# Side-chain replacements in a minibinder against a Rhodococcus phosphopantetheine-binding protein

The binder covered a largely helical surface of the phosphopantetheine-binding protein from Rhodococcus sp. BP22, where leucine, valine and phenylalanine side chains lay among small polar and charged residues. The starting design was an 88-residue minibinder that faced this surface with its first and fourth helices.

Target sequence: PELGRKSEFRSPETVQQQKIADVFTELLDGRRIGIDESFFDLGGNSLVATRLVARVNAELGTGLRVLDLFEAPTIEELALRAESSEARGVRPVLGVVERPSVIPLS

Starting binder sequence: PPWLRLEADAAKELAEAFFERYGRDDEDFRRAKREFMNAIERWEENGRVEELIEAIQRLIDEMRKAGTERARLYARFLQDFKDELRAQ

Predicted structure:
Amino acid sequence: PELGRKSEFRSPETVQQQKIADVFTELLDGRRIGIDESFFDLGGNSLVATRLVARVNAELGTGLRVLDLFEAPTIEELALRAESSEARGVRPVLGVVERPSVIPLS
Amino acid sequence: PPWLRLEADAAKELAEAFFERYGRDDEDFRRAKREFMNAIERWEENGRVEELIEAIQRLIDEMRKAGTERARLYARFLQDFKDELRAQ
């Protein structure tokens, strides 16, 4: 742990990272996870991944998908994806969520 | 239950991602994916789970033929989903 003042793993640096880290810690048996460690290197699997994504979405109000975790498997990367998922799930301009799913021609 | 719905959504996305990356030229996977999507729709409408379980198994079998680590992770997710459906 080459940081001297910090723990071996890089600690969360934002509120979003902290919330995601709390979910990681709870779901991965209470172990502490640096924000640059891969979910899949820590023994996580796709079932735990679904629960993690659902919990993160509930805590942050985002629209992450499990596929996002496959592509962004660290807390740091997932937090960045969560920001993009907010834009996808809630319009970044003044609008509200516009995608009602009751379009018959789909 | 809400967890099963979320796992079903994830399963659909993984099947599509696998098709795009590995299965585009694979007629057996295309058929397995189509059967899976139809079975999920029926499960959502009627609660019929047995066709879905069988369709999931066929999809798992096709993914395992790819022999890559990513395909193995996708198949493991589907296996867990199938097991949870059986527990209902």
């Amino acid at each position: 742990p080459e940081l001297g003042r910090k723990s071996e793993f890089r600690s969360p640096e934002t509120v979003q990272q902290q919330k995601i880290a709390d979910v990681f810690t709870e779901l991965l048996d209470g172990r502490r996870i640096g924000i640059d460690e891969s979910f899949f290197d820590l023994g996580g699997n796709s079932l735990v991944a679904t629960r993690l994504v659902a919990r993160v979405n509930a805590e942050l109000g985002t629209g992450l998908r499990v596929l996002d975790l496959f592509e962004a498997p660290t807390i740091e990367e997932l937090a960045l994806r969560a920001e993009s998922s907010e834009a996808r799930g809630v319009r970044p301009v003044l609008g509200v969520v516009e995608r009602p799913s009751v379009i018959p021609l789909s | 239950p809400p967890w099963l719905r979320l796992e079903a959504d994830a399963a659909k996305e993984l099947a599509e991602a696998f098709f795009e990356r590995y299965g585009r030229d694979d007629e057996d996977f295309r058929r397995a994916k189509r059967e899976f999507m139809n079975a999920i729709e029926r499960w959502e409408e009627n609660g019929r789970v047995e066709e879905l379980i069988e369709a999931i198994q066929r999809l798992i079998d096709e993914m395992r033929k790819a022999g890559t680590e990513r395909a193995r992770l996708y198949a493991r997710f589907l296996q867990d989903f199938k097991d949870e459906l059986r527990a209902q």

All structures were modelled, and every effect on binding came from computation rather than experiment.

On binder helix 1, Glu7 lay against target Leu47 and Thr50, while Ala10, Glu13, Leu14 and Ala17 met target Val66, Arg65, Phe70 and Leu67, respectively. On helix 4, Leu73 and Tyr74 touched target Phe70, Phe77 touched target Ser46, and Asp80 and Glu84 reached target Leu47. Each variant carried one replacement in the binder and was compared with the incumbent, the best design up to that point.

## Aspartate in place of Ala17

Ala17, on helix 1, rested its methyl group against target Leu67. With aspartate there, the complex was predicted to form more readily, and the variant became the incumbent.

Asp17 kept that contact, although its negative charge lay close to that of target Glu71. Elsewhere on the helix, binder Trp3 gained contact with target Leu47, Leu6 met target Thr50, and Glu7 formed a hydrogen bond to target Ser46. Better seating of helix 1 may have outweighed the repulsion.

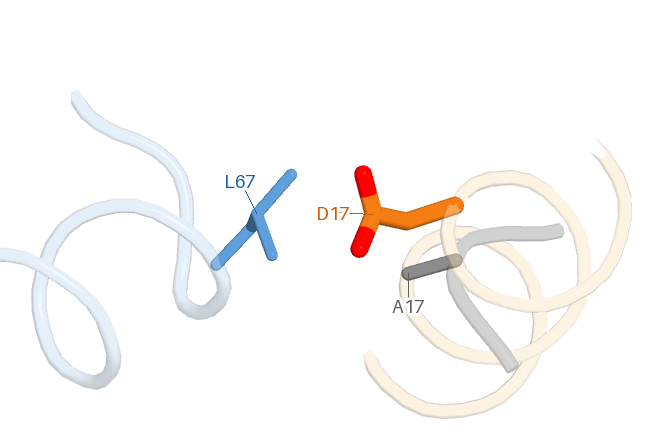
Aspartate in place of Ala17 beside target Leu67, with the old side chain in gray, the new one in orange and the target residue in blue. Dashes in these pictures mark polar contacts in a single prediction; the text follows the consensus of the predictions, so the two can differ.

## Tyrosine in place of Arg70

Arg70, on helix 4, formed a salt bridge with target Glu71. Predicted affinity after its replacement by tyrosine was reduced, and arginine was retained. The tyrosine only grazed the glutamate, suggesting that a neutral ring could not make up for the lost charge pair.

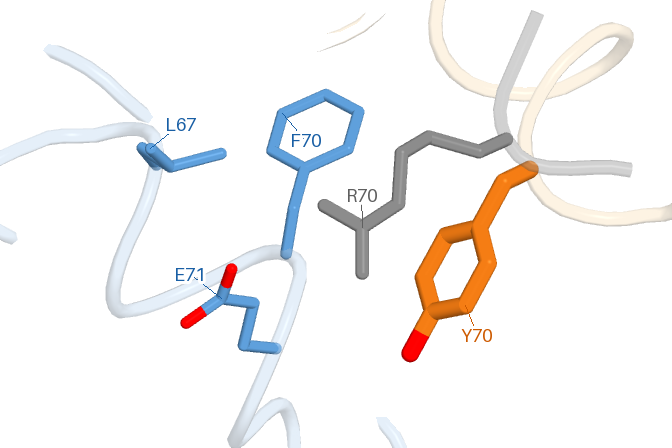
Tyrosine in place of Arg70, with target Leu67, Phe70 and Glu71.

## Methionine in place of Arg76

Arg76, on helix 4, made marginal contact with Gly44 in a target loop. The modelled outcome of methionine at this position was a loss of engagement, so the incumbent stood. Met76 had no consistent target contact, and the hydrogen bond from binder Glu7 to target Ser46 disappeared. Because the arginine had touched so little, the cost may have been indirect.

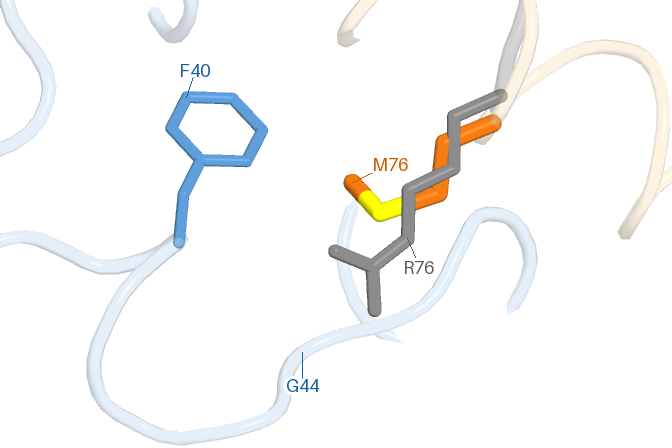
Methionine in place of Arg76, with target Phe40 and Gly44.

## Leucine in place of Tyr74

Tyr74, on helix 4, lay against target Leu67 and Phe70 in the incumbent. Leucine in its place was predicted to weaken binding greatly and was not kept.

Leu74 made no sustained target contact, and the binder shifted. Its Glu7 lost both a hydrogen bond to the backbone of target Leu47 and contact with target Thr50, and its Phe81 backbone lost a hydrogen bond to target Ser46. Leucine probably lacked the reach and flat face with which the ring met the hydrophobic patch.

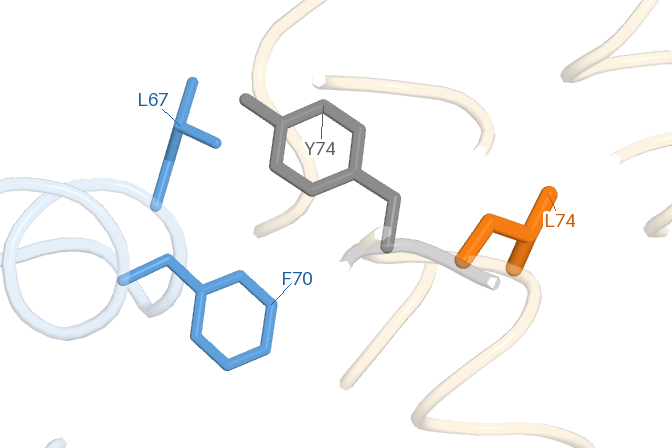
Leucine in place of Tyr74, with target Leu67 and Phe70.

## Glutamine in place of Leu14

Leu14 contacted the same target pair, Leu67 and Phe70, from helix 1. Once glutamine was introduced, the computed interaction was severely undermined, and leucine stayed. The variant could not be placed reliably on the target. A likely cause was the cost of burying a polar amide against side chains that offered it no hydrogen bonds.

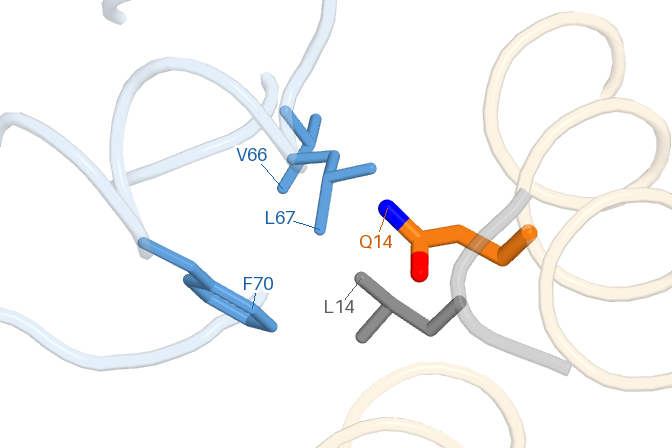
Glutamine in place of Leu14, with target Val66, Leu67 and Phe70.

## Lysine in place of Glu13

Glu13, on helix 1, lay alongside target Arg65. With lysine there, the complex was expected to form less readily, and the variant was set aside. Lys13 found no stable partner, although binder Arg76 gained a hydrogen bond to the backbone of target Gly44. Reversing the charge presumably turned an attraction to the target arginine into a repulsion.

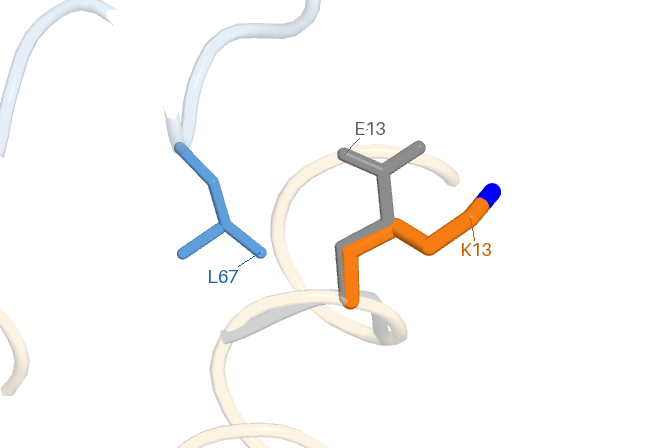
Lysine in place of Glu13, with target Leu67 and the old binder superimposed on the new pose.

## Phenylalanine in place of Asp17

Asp17 touched target Leu67 while sitting near the like charge of target Glu71. Computed affinity after its replacement by phenylalanine was sharply reduced, and aspartate was retained. The ring still contacted the target leucine, but binder Arg21 lost its salt bridge to target Glu71. The aspartate may have helped to position that arginine, about one helical turn away.

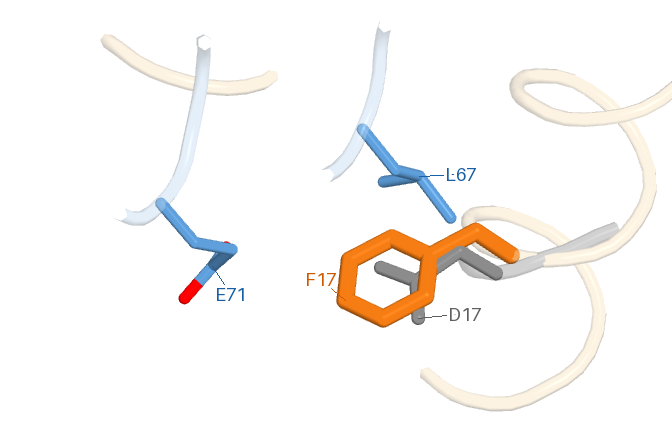
Phenylalanine in place of Asp17, with target Leu67 and Glu71.

## Leucine in place of Asp17

Leucine offered a nonpolar side chain similar in shape to Asp17 at its contact with target Leu67. The predicted outcome was a large loss of engagement, leaving the incumbent unchanged. Leu17 kept the contact, and no interaction was seen to break elsewhere. The contacts did not explain this result, and a broken salt bridge could not be the whole reason that aspartate was preferred.

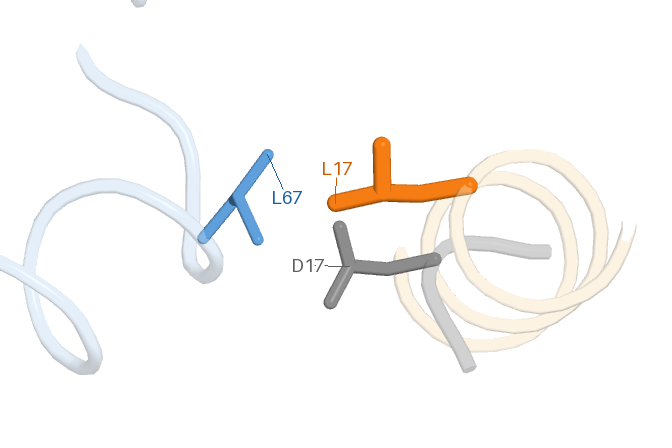
Leucine in place of Asp17, with target Leu67.

## Glycine in place of Asp17

Glycine removed the side chain with which Asp17 met target Leu67. This replacement was predicted to weaken binding greatly and was discarded. Gly17 scarcely reached the leucine, and the backbone of binder Phe81 lost its hydrogen bond to target Ser46. Glycine may also have loosened the helix, but why aspartate surpassed alanine, phenylalanine and leucine as well remained uncertain.

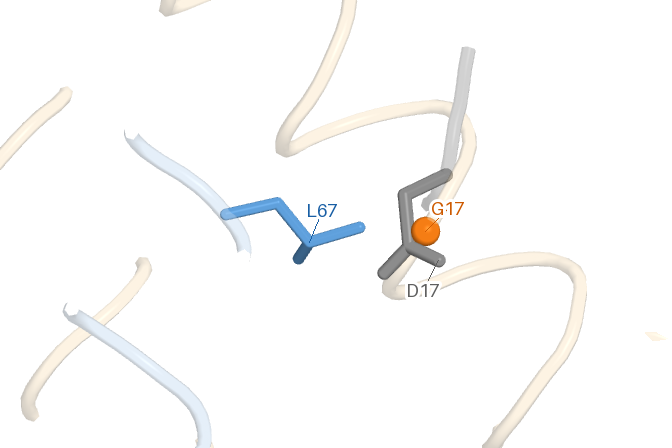
Glycine in place of Asp17, with target Leu67.

## Serine in place of Ala10

Ala10, on helix 1, sat against target Val66. Once serine took its place, the modelled interaction was undermined, so alanine stayed. Ser10 still touched the valine, but binder Leu6 lost contact with target Thr50. A hydroxyl group probably suited this nonpolar contact less well than a plain methyl group.

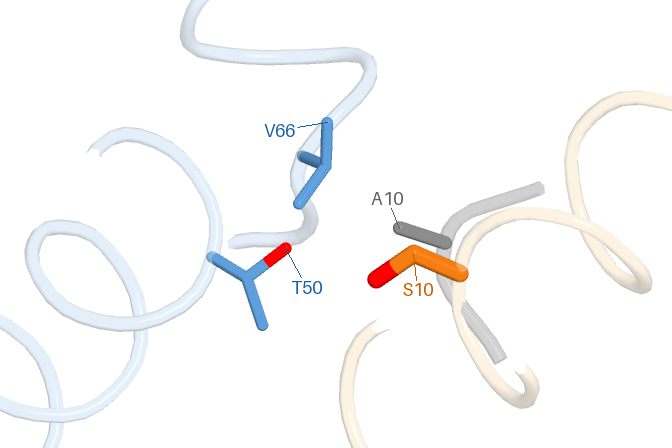
Serine in place of Ala10, with target Thr50 and Val66.

## Valine in place of Tyr74

Valine put a short, branched side chain where Tyr74 had met target Leu67 and Phe70. The complex was predicted to form less readily, and tyrosine was retained. Val74 had no persistent target contact, and the binder adopted a different pose. Like leucine, valine appeared too short to stand in for the ring, although the contacts did not show why its penalty was smaller.

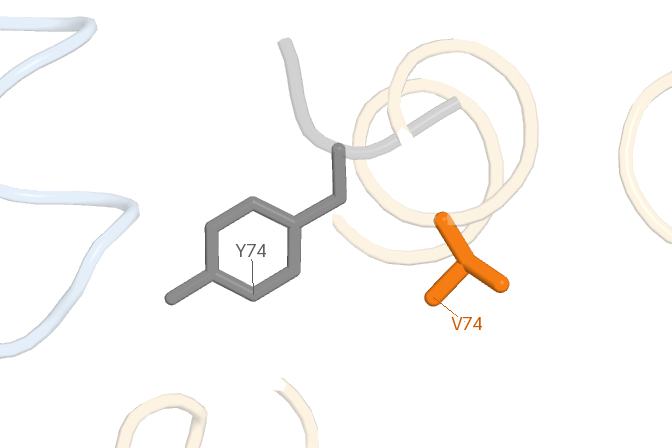
Valine in place of Tyr74, with the old binder superimposed on the new pose and no target residue near enough to be drawn.

## Leucine in place of Glu7

Glu7, on helix 1, formed hydrogen bonds to target Ser46 and the backbone of target Leu47, and also lay against target Leu47 and Thr50. Predicted affinity with leucine at this position was reduced, and the incumbent stood.

Leu7 touched target Ser46 and Leu47, but its side chain could accept no hydrogen bonds. The bond between the binder's Phe81 backbone and target Ser46 was also lost. Nonpolar contact apparently did not compensate for these polar interactions.

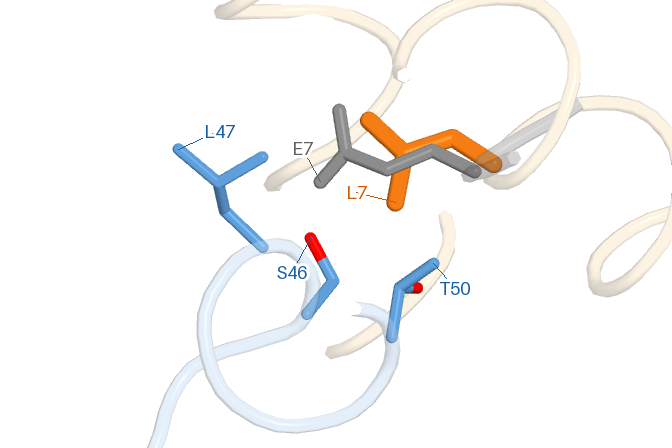
Leucine in place of Glu7, with target Ser46, Leu47 and Thr50.

## Asparagine in place of Phe77

Phe77, on helix 4, spanned target Ser46, Val66 and Phe70. The computed outcome of asparagine in its place was a severe loss of engagement, and the replacement was not kept. No dependable bound arrangement emerged. The ring had linked the polar and hydrophobic parts of the site, and a small amide probably could not fill that space.

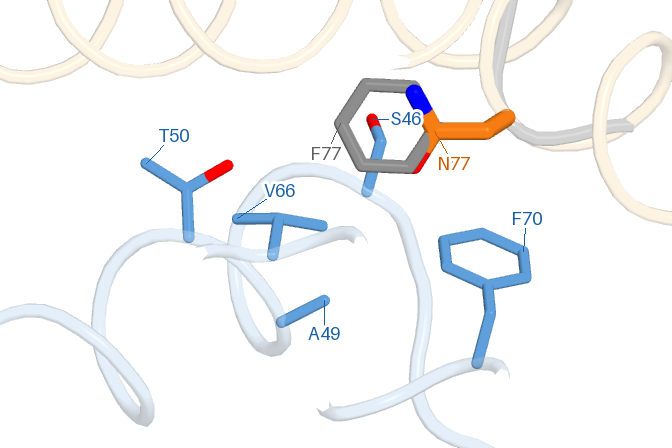
Asparagine in place of Phe77, with the variant superimposed on the earlier design's pose and target Ser46, Ala49, Thr50, Val66 and Phe70 drawn.

## Phenylalanine in place of Leu14

Phenylalanine enlarged the hydrophobic side chain where Leu14 met target Leu67 and Phe70. It was predicted to weaken binding greatly, so leucine stayed.

Phe14 touched both residues and also reached target Val66. However, binder Trp3 and Leu6 lost their respective contacts with target Leu47 and Thr50, and binder Glu7 lost its hydrogen bond to target Ser46. The ring may have levered the start of helix 1 away. Together with the glutamine result, this suggested that both size and hydrophobicity mattered here.

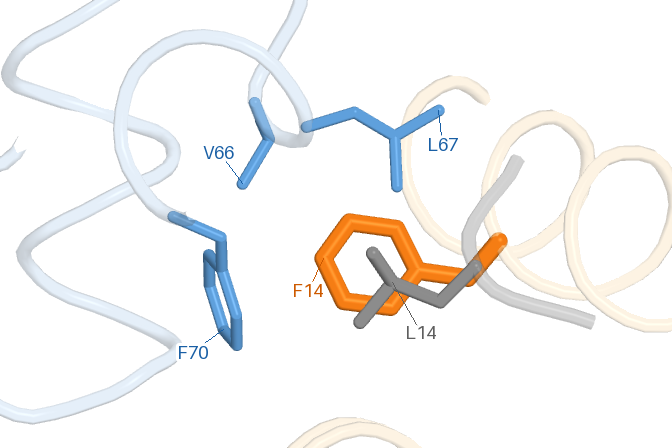
Phenylalanine in place of Leu14, with target Val66, Leu67 and Phe70.

## Arginine in place of Glu13

Glu13 lay against target Arg65 in the incumbent. Once arginine replaced it, the predicted interaction was strongly undermined, and glutamate was retained. Arg13 stayed in contact with the target arginine, bringing like charges together, and the backbone of binder Phe81 lost its hydrogen bond to target Ser46. As with lysine, a positive charge appeared unsuited to this position.

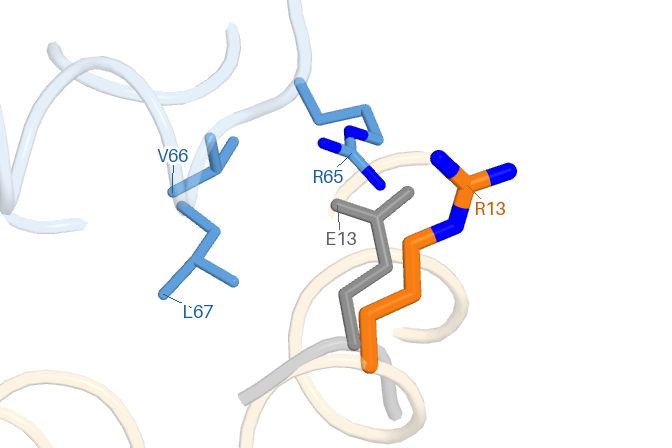
Arginine in place of Glu13, with target Arg65, Val66 and Leu67.

## Arginine in place of Glu84

Glu84, on helix 4, only brushed target Leu47 in the incumbent. With arginine there, the complex was predicted to form more readily, and this variant, which also carried Asp17, became the incumbent.

Arg84 settled against the leucine, and binder Arg76 gained hydrogen bonds to the backbones of target Phe40 and Gly44. The longer side chain may have offered the leucine more surface and helped to seat helix 4.

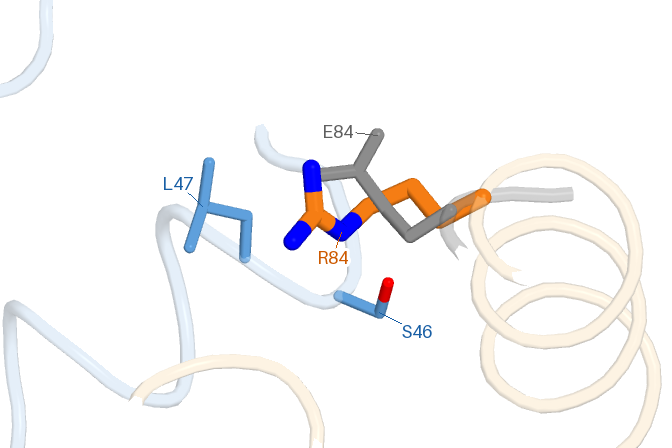
Arginine in place of Glu84, with target Ser46 and Leu47.

## Proline in place of Leu6

Leu6, near the start of helix 1, touched target Thr50. Modelled affinity after its replacement by proline was essentially unchanged, and the variant was not adopted.

Pro6 kept that contact. Binder Trp3 lost its contacts with target Leu47, Thr50 and Arg51, while binder Arg84 gained a hydrogen bond to target Ser46. These changes may have offset each other, and proline is generally less disruptive near the start of a helix than in its middle.

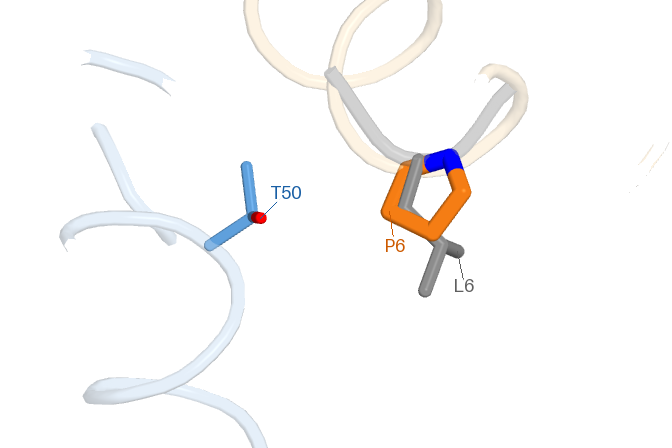
Proline in place of Leu6, with target Thr50.

## Methionine in place of Glu7

In the incumbent, Glu7 touched target Ser46 and Leu47, with hydrogen bonds to the serine and to the leucine's backbone. The predicted outcome of methionine in its place was a large loss of engagement, and glutamate stayed. Met7 contacted target Ser46, Leu47 and Thr50 but made neither bond. As with leucine at this position, the missing carboxylate was the likely cause.

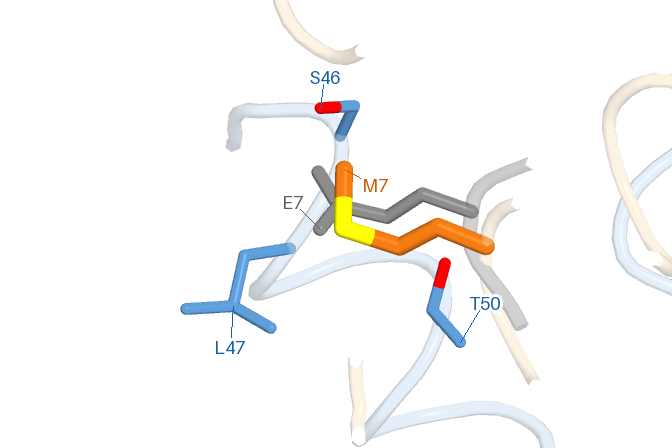
Methionine in place of Glu7, with target Ser46, Leu47 and Thr50.

## Aspartate in place of Ala17 together with arginine in place of Glu84

The best design overall carried these two replacements. It was predicted to bind far better than the starting design, and its interface was modelled with confidence.

Final binder sequence: PPWLRLEADAAKELAEDFFERYGRDDEDFRRAKREFMNAIERWEENGRVEELIEAIQRLIDEMRKAGTERARLYARFLQDFKDRLRAQ

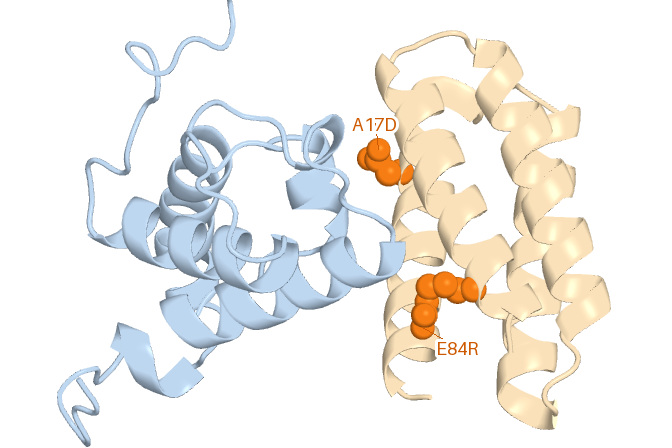
The whole final complex, with the target in pale blue, the binder in pale orange and the changed side chains, Asp17 and Arg84, as orange spheres.

The predictions favored a close nonpolar fit over target Val66, Leu67 and Phe70. The binder supplied it with a small alanine at position 10, a medium-sized leucine at 14 and aromatic rings at 74 and 77. At target Ser46 and Leu47, they favored a hydrogen-bonding glutamate at binder position 7 and a long arginine at 84.

Around this core, the preferred binder residues were glutamate at 13 beside target Arg65, arginine at 70 paired with target Glu71, and arginine at 76 within reach of the target backbone at Phe40 and Gly44. Aspartate was the best residue tried at binder position 17, despite the nearby negative charge on the target, while position 6 tolerated proline.

The changes to avoid in the binder, according to the predictions, were polar side chains at 10, 14 or 77, extra bulk at 14, shorter aliphatic residues at 74, positive charge at 13, and uncharged replacements at 7, 17, 70 or 76.